A tyrosine on one helix of the target lay against a phenylalanine and an aspartate of the starting binder, beside a patch of greasy side chains. The target was a putative HTH-type transcriptional regulator from Methanosphaera, possibly just one domain of it, and the binder was a 63-residue minibinder.

Target sequence: MKNSCKNPENISIGFLFSLFLKNQKIYFNKSLKQNNITIAHAPLLIMLLGYDDFIYQKDLVKKLYIDNALATRYLRKLEEEGLIERQEDNENRRQNKIKLTTKGRKLAKNIYREKIRYENQIIKDVIQKDEFIEILFKIIKNSEEINEKQEE

Starting binder: MGALIAFYLGLDDEEDIKKLDKILESGDKEEFVKFVEEKGVKFAEILYELFKKNEKHMTKFFQ

Predicted complex (target, then binder):
């Protein structure tokens, strides 16, 4: 490593991570644009890969820990784009059931593969990939321990 | 939750997603470690603890 900075600690680790997350979001939003969705819709599609048949919207929303109003908006968009199918329970108007369409299942699998492809590309020049990952784990663990101390 | 964790681990088979979902429901760390290591995933014990601690943040990748 070149020692090009007298004070490496002066550069913000948080800012560097924020730039990476920004670029990641740009990549995935660009890959999803032709289906008229953003990466924000993806968790719903990915979670539905685990189900062969209809599940209740309320159960899906609960498992994802997302705001109910936001989830409703995203599900409407996914339905509009033909990625999910909704069935209403006629006797219980509040209970919608949701299933991936064939198009939606194909897109969900593609998101999965695009994530693998993206991450393989961003680390291809990283000589010591396992050591890099271990450094990230240590940073994450340290930050969690600091936060737990403050809560107690 | 199995599907999101499978996504983060690079496990792309729908049957693996379903099996992972059951393992996570049971809370059996050793079964989780065995399963994901058989699939070639490194750091399985650390990953289990991180996922367990951060269930509310499993959608952050998408924000």
């Amino acid at each position: 490593m070149k020692n090009s900075c007298k004070n490496p600690e002066n550069i913000s680790i948080g800012f560097l991570f924020s730039l990476f997350l920004k670029n990641q979001k740009i990549y995935f939003n660009k890959s999803l644009k032709q289906n008229n969705i953003t990466i924000a819709h993806a968790p719903l599609l990915i979670m539905l890969l685990g189900y062969d048949d209809f599940i209740y919207q309320k159960d899906l929303v609960k498992k994802l820990y997302i705001d109910n109003a936001l989830a409703t908006r995203y599900l409407r968009k996914l339905e509009e784009e033909g990625l999910i199918e909704r069935q209403e329970d006629n006797e219980n108007r509040r209970q919608n059931k949701i299933k991936l369409t064939t198009k939606g299942r194909k897109l969900a699998k593609n998101i999965y593969r695009e994530k693998i492809r993206y991450e393989n590309q961003i680390i291809k020049d990283v000589i010591q990939k396992d050591e890099f990952i271990e450094i990230l784990f240590k940073i994450i663990k340290n930050s969690e321990e600091i936060n737990e101390k403050q809560e107690e | 939750m199995g599907a999101l964790i499978a996504f983060y681990l690079g496990l792309d088979d729908e049957e693996d997603i379903k099996k992972l979902d059951k393992i996570l429901e049971s809370g059996d760390k050793e079964e989780f470690v065995k399963f994901v290591e058989e699939k070639g995933v490194k750091f399985a014990e650390i990953l289990y603890e991180l996922f367990k601690k951060n269930e509310k943040h499993m959608t952050k990748f998408f924000q």

All structures were computed, and every ranking was a prediction drawn from a modeled interface, with nothing measured. Each trial altered the best design so far, called the parent. Swapped residues belong to the binder, and the partners they touched belong to the target.

The first trial put serine in place of Phe7, whose ring in helix 1 packed against the target's Ile46, Ile111, Tyr112 and Lys115. The design ranked lower. Serine stayed near Tyr112 and Lys115 but reached neither isoleucine, suggesting that this hydrophobic patch needed a larger nonpolar partner.

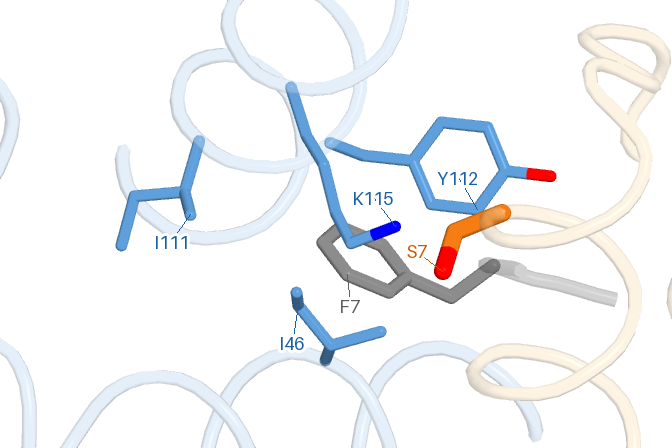
Serine in place of Phe7 by the target's Ile46, Ile111, Tyr112 and Lys115, with the old side chain gray, the new one orange and target residues blue. In every panel, a dashed line is a polar contact in that particular model; the discussion ignores those that don't recur across predictions.

Next came valine in place of Gly10, a loop residue that grazed Lys115 and Ile116. This ranked far lower, and no reliable pose emerged. The loop may have needed a backbone shape that glycine adopts easily, or lacked room for a side chain.

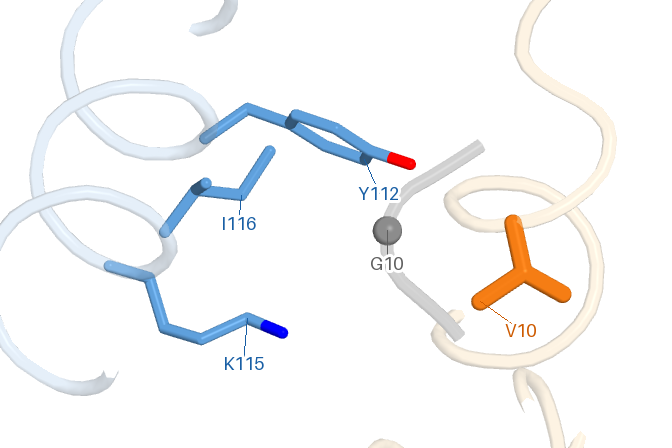
Valine in place of Gly10, overlaid on the parent's pose near the target's Tyr112, Lys115 and Ile116.

Tyrosine was then tried in place of Phe43, a loop residue resting on Asp130, Ile133, Glu134 and Phe137. The variant ranked higher and became the parent. Tyrosine kept the packing on the last three and hydrogen-bonded to Glu134 and the backbone of Asp130. A ring with a polar tip probably suited this border between greasy and acidic surface.

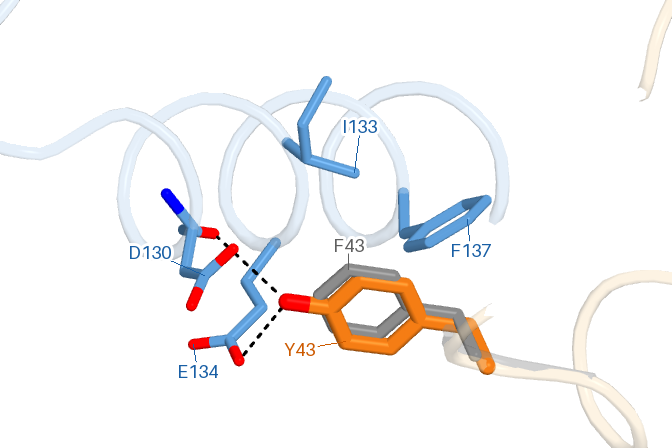
Tyrosine in place of Phe43, with the target's Asp130, Ile133, Glu134 and Phe137.

The fourth trial combined valine in place of Ala3, isoleucine in place of Gly10, and tryptophan in place of both Leu11 and Phe62. Ala3 had packed on the target's Ile46 and Met47, the two loop residues had made only glancing contact, and Phe62 in helix 5 had lain on the target's Ile39, Ala42, Pro43 and Ile46. The combination ranked far lower. Val3 held no steady contact, and Trp62 lost the target's Ile46. Blame could not be apportioned, though replacing Gly10 had already proved costly alone.

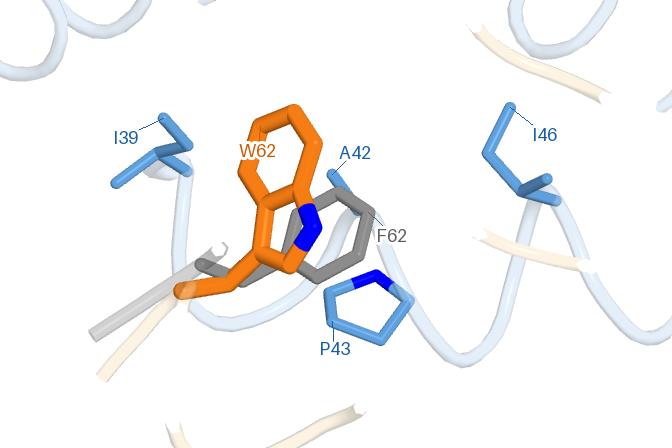
Tryptophan in place of Phe62, with the target's Ile39, Ala42, Pro43 and Ile46.

Glycine in place of Ala3 removed the methyl group that touched the target's Ile46 and Met47. The ranking held about level, and the parent was kept. The backbone hydrogen bond to Tyr112 survived, so the methyl apparently contributed little.

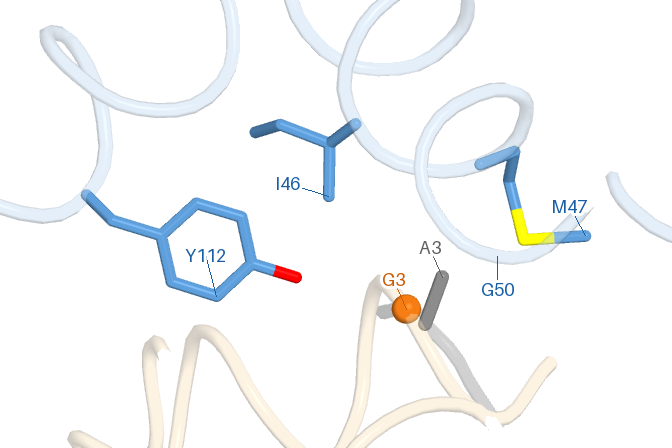
Glycine in place of Ala3, near the target's Ile46, Met47, Gly50 and Tyr112.

The sixth trial brought asparagine in place of Asp12, arginine in place of Leu50, aspartate in place of Glu55 and tryptophan in place of Phe62. The old residues had touched Tyr112, Phe137, Tyr65 and the patch around Pro43, respectively. The result ranked far lower. Three replacements kept their partners, while Arg50 left Phe137 for a salt bridge with Glu144. An exposed ion pair may have been poor compensation for nonpolar packing, but no swap was isolated.

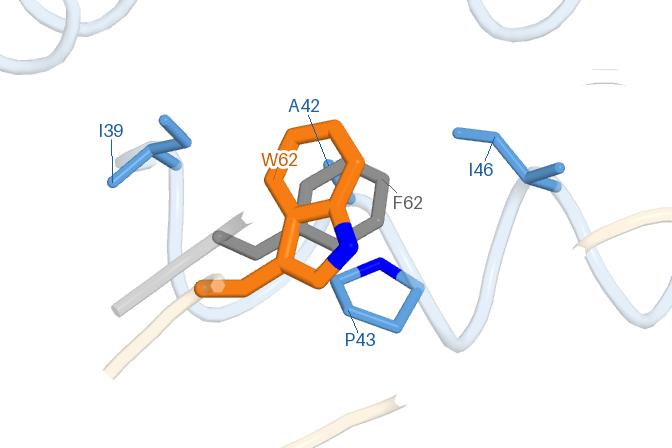
Tryptophan in place of Phe62, beside the target's Ile39, Ala42, Pro43 and Ile46.

Another set placed phenylalanine in place of Gly10, asparagine in place of both Lys42 and Lys53, and leucine in place of Phe62. Gly10 had skirted Lys115 and Ile116, Lys42 had paired with Asp130, Lys53 with Glu144 and Glu148, and Phe62 had covered the Pro43 patch. This design ranked far lower, without a dependable pose. Losing the glycine might have sufficed, although asparagine also could not form the lysines' salt bridges.

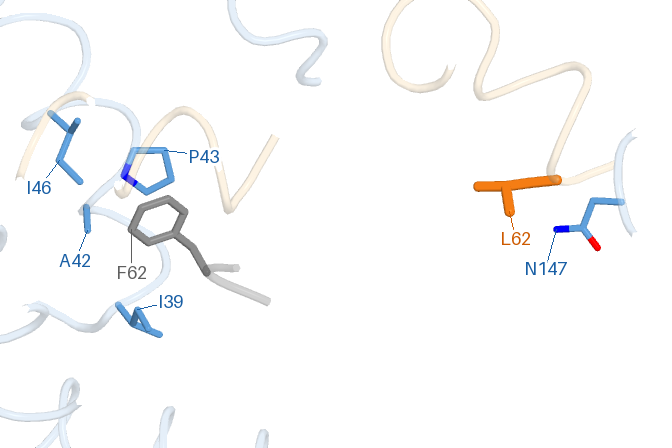
Leucine in place of Phe62, overlaid on the parent's pose by the target's Ile39, Ala42, Pro43 and Ile46.

Tryptophan in place of Phe61 enlarged a helix 5 ring that packed on Gln24, Phe28 and Lys115. It ranked about the same and was not retained. The new ring kept those partners and reached Ile39, so there seemed to be room for bulk but little reward for it.

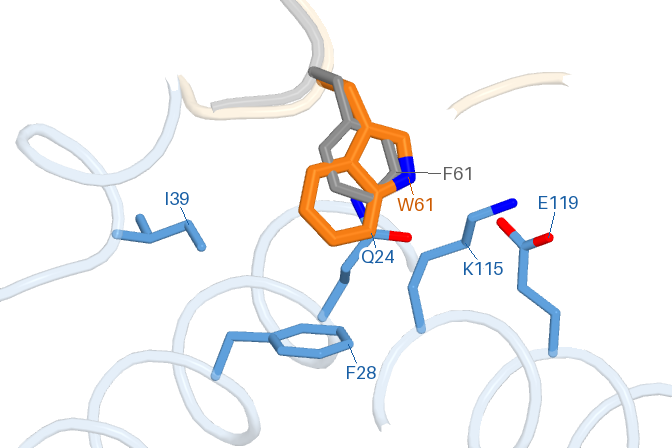
Tryptophan in place of Phe61, among the target's Gln24, Phe28, Ile39 and Lys115.

The ninth trial used phenylalanine in place of Tyr8, asparagine in place of Asp21, methionine in place of Lys52 and tyrosine in place of Phe61. Tyr8 had brushed Lys115, Asp21 in helix 2 had brushed Tyr51, Lys52 had no lasting partner, and Phe61 had lain on Gln24, Phe28 and Lys115. Together they ranked higher, and all four were carried forward. Asn21 hydrogen-bonded to the backbone of Gly50, and Tyr61 to Gln24, though it gave up the other two partners. Phe8 and Met52 added no contact. The new hydrogen bonds were a plausible source of the gain, but no single swap could claim it.

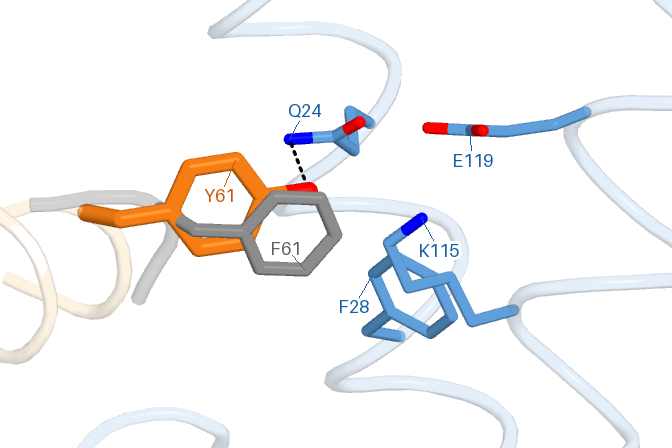
Tyrosine in place of Phe61, with the target's Gln24, Phe28 and Lys115.

Then came threonine in place of Ala3, valine in place of Glu14, and tyrosine in place of both the binder's Ile46 and Lys53. Ala3 had sat against the target's Ile46 and Met47, Glu14 had paired with Arg105 and Lys109, and the two helix 4 residues had met Phe137 and the Glu144 and Glu148 pair, respectively. The design ranked far lower and could not be placed with confidence. Removing charged partners from two separate sites was one possible cause.

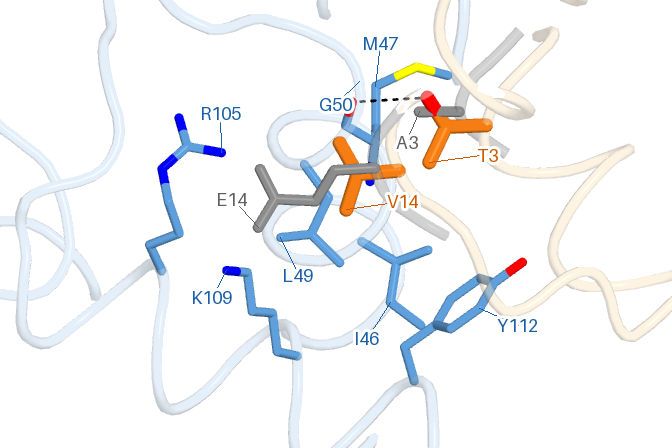
Threonine in place of Ala3 and valine in place of Glu14, with the target's Ile46, Met47, Arg105 and Lys109.

The eleventh trial joined arginine in place of Phe7, leucine in place of Asp12, tyrosine in place of Lys53 and tryptophan in place of Tyr61. The outgoing residues had touched, in order, the patch around Ile111, Tyr112 and Ile116, the two glutamates, and Gln24. It ranked far lower, again with no trustworthy pose. A charge on the hydrophobic patch was a likely liability, but the other swaps could have mattered as much.

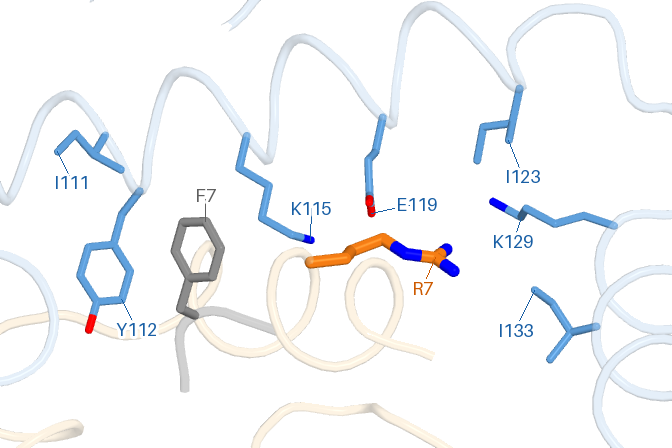
Arginine in place of Phe7, overlaid on the parent's pose near the target's Ile111, Tyr112 and Lys115.

Lysine in place of Leu11 changed a loop residue that only grazed Tyr112. A lower ranking followed. Lysine made the same faint contact, which explained nothing, but the binder's Ile17 lost Leu49 and its Asn21 lost the bond to Gly50. Leucine may have helped hold the binder's own shape.

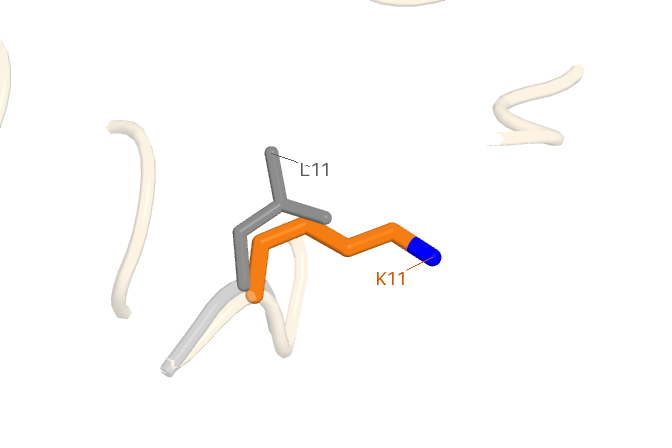
Lysine in place of Leu11, with no target residue near enough to be drawn.

The next trial took glycine in place of Ala3, phenylalanine in place of Tyr43, leucine in place of Lys60 and tryptophan in place of Tyr61. Ala3 had touched the target's Ile46 and Met47, the tyrosines had hydrogen-bonded to Glu134 and Gln24, and Lys60 had no steady partner. The ranking was essentially unchanged, and the parent stayed. Both hydroxyl bonds vanished, while Trp61 spread over Gln24, Phe28, Ile39 and Lys115. Wider packing may have offset the loss, so neither hydroxyl looked indispensable.

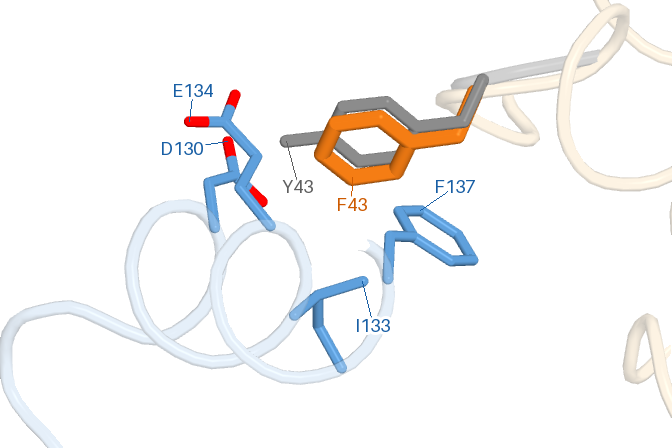
Phenylalanine in place of Tyr43, with the target's Asp130, Ile133, Glu134 and Phe137.

Leucine was tried in place of Asn21, the hydrogen-bond partner of the Gly50 backbone. This variant ranked lower. Leucine merely brushed Gly50 and Tyr51 and had no polar group to offer, which supported a role for the asparagine's bond.

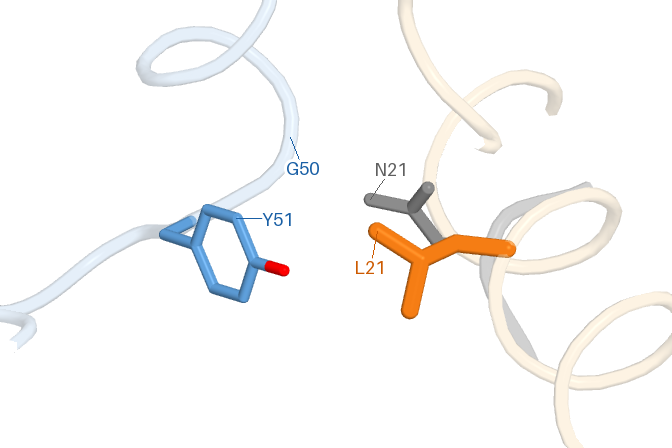
Leucine in place of Asn21, beside the target's Gly50 and Tyr51.

The fifteenth trial had glycine in place of Ala3, proline in place of Asp12, histidine in place of Asn21 and alanine in place of Thr59. Ala3 had met the target's Ile46 and Met47, Asp12 had met Tyr112 and Ile116, and Asn21 had bonded to Gly50. Thr59 had packed on Pro43 and Ile66 and bonded to the backbone of Leu64. The set ranked lower. His21 and Ala59 still packed on the target but made no hydrogen bonds, and Pro12 lost Ile116. Any of these losses might have contributed.

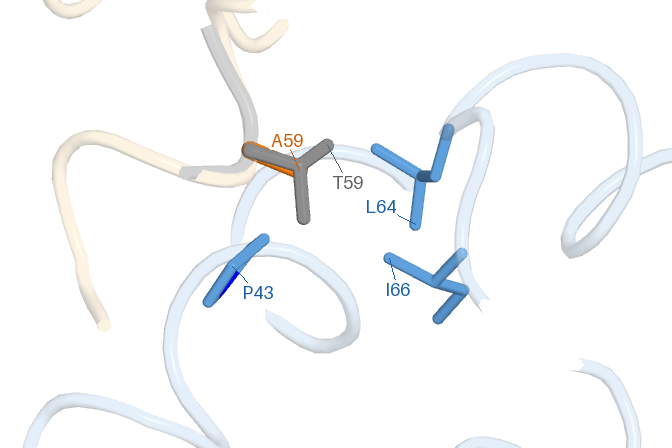
Alanine in place of Thr59, with the target's Pro43, Leu64 and Ile66.

Lysine in place of Glu14 reversed a helix 2 charge that paired with Arg105 and Lys109 but lay near the like-charged Asp52. The reversal ranked lower. Lysine formed a salt bridge with Asp52 while losing both basic partners and the packing on Leu49, so the two positive charges appeared to dominate this spot.

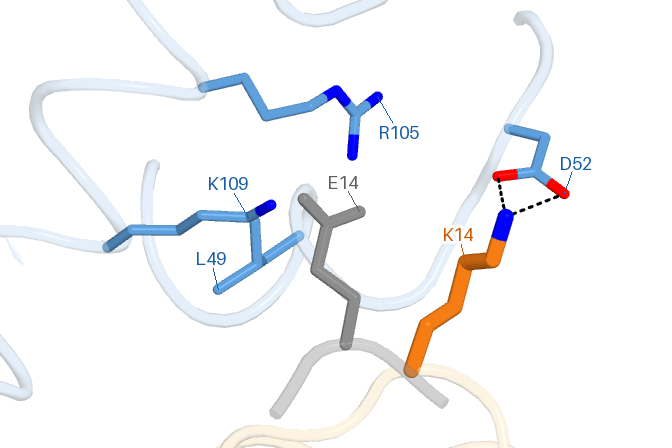
Lysine in place of Glu14, among the target's Leu49, Asp52, Arg105 and Lys109.

Leucine in place of Asp12, this time alone, altered the loop residue resting on Tyr112 and Ile116. It ranked far lower and yielded no credible pose. The old contacts did not explain this, since leucine should suit such neighbors. Aspartate may instead have steadied the loop or the start of helix 2.

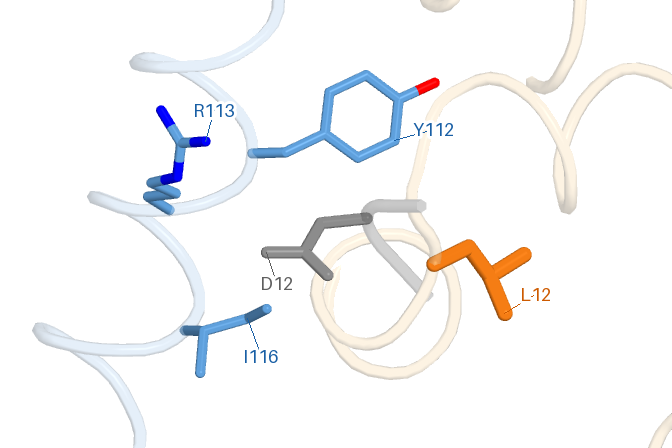
Leucine in place of Asp12, overlaid on the parent's pose near the target's Tyr112, Arg113 and Ile116.

The best design was therefore that of the ninth trial, carrying Phe8, Asn21, Tyr43, Met52 and Tyr61. It ranked far higher than the start, with a confidently predicted interface.

Final binder: MGALIAFFLGLDDEEDIKKLNKILESGDKEEFVKFVEEKGVKYAEILYELFMKNEKHMTKYFQ

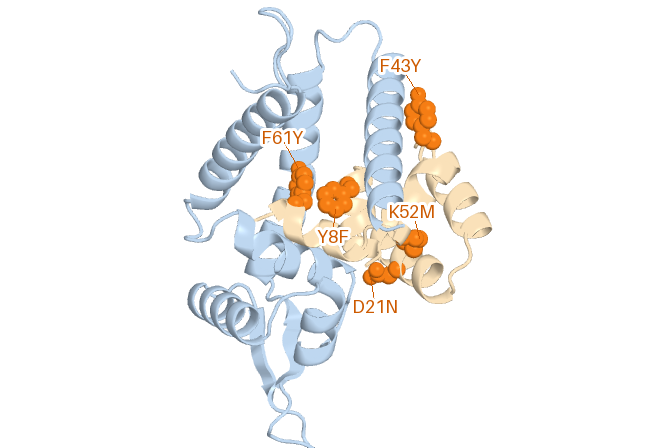
The final complex, with the target pale blue, the binder pale orange and the side chains that differ from the start as orange spheres.

The predictions favored a large nonpolar side chain at binder position 7, against the target's Ile46, Ile111 and Tyr112. The best design also kept Phe62 on the Pro43 patch and the binder's Ile46, Leu47 and Leu50 on Phe137, though none of these was tested alone. Around that core, the models preferred an aromatic residue at 43, best as tyrosine, an acid at 14 facing Arg105 and Lys109, and asparagine at 21 for the Gly50 backbone. Position 61 accepted several aromatic rings, and position 3 accepted alanine or glycine. The case for keeping Lys42 and Lys53 opposite the target's acids, and Thr59 by Leu64, rested on combined swaps. The clearest thing to avoid was disturbing the binder's loop of Gly10, Leu11 and Asp12, where every design with a replacement ranked lower despite the loop's modest contact with the target.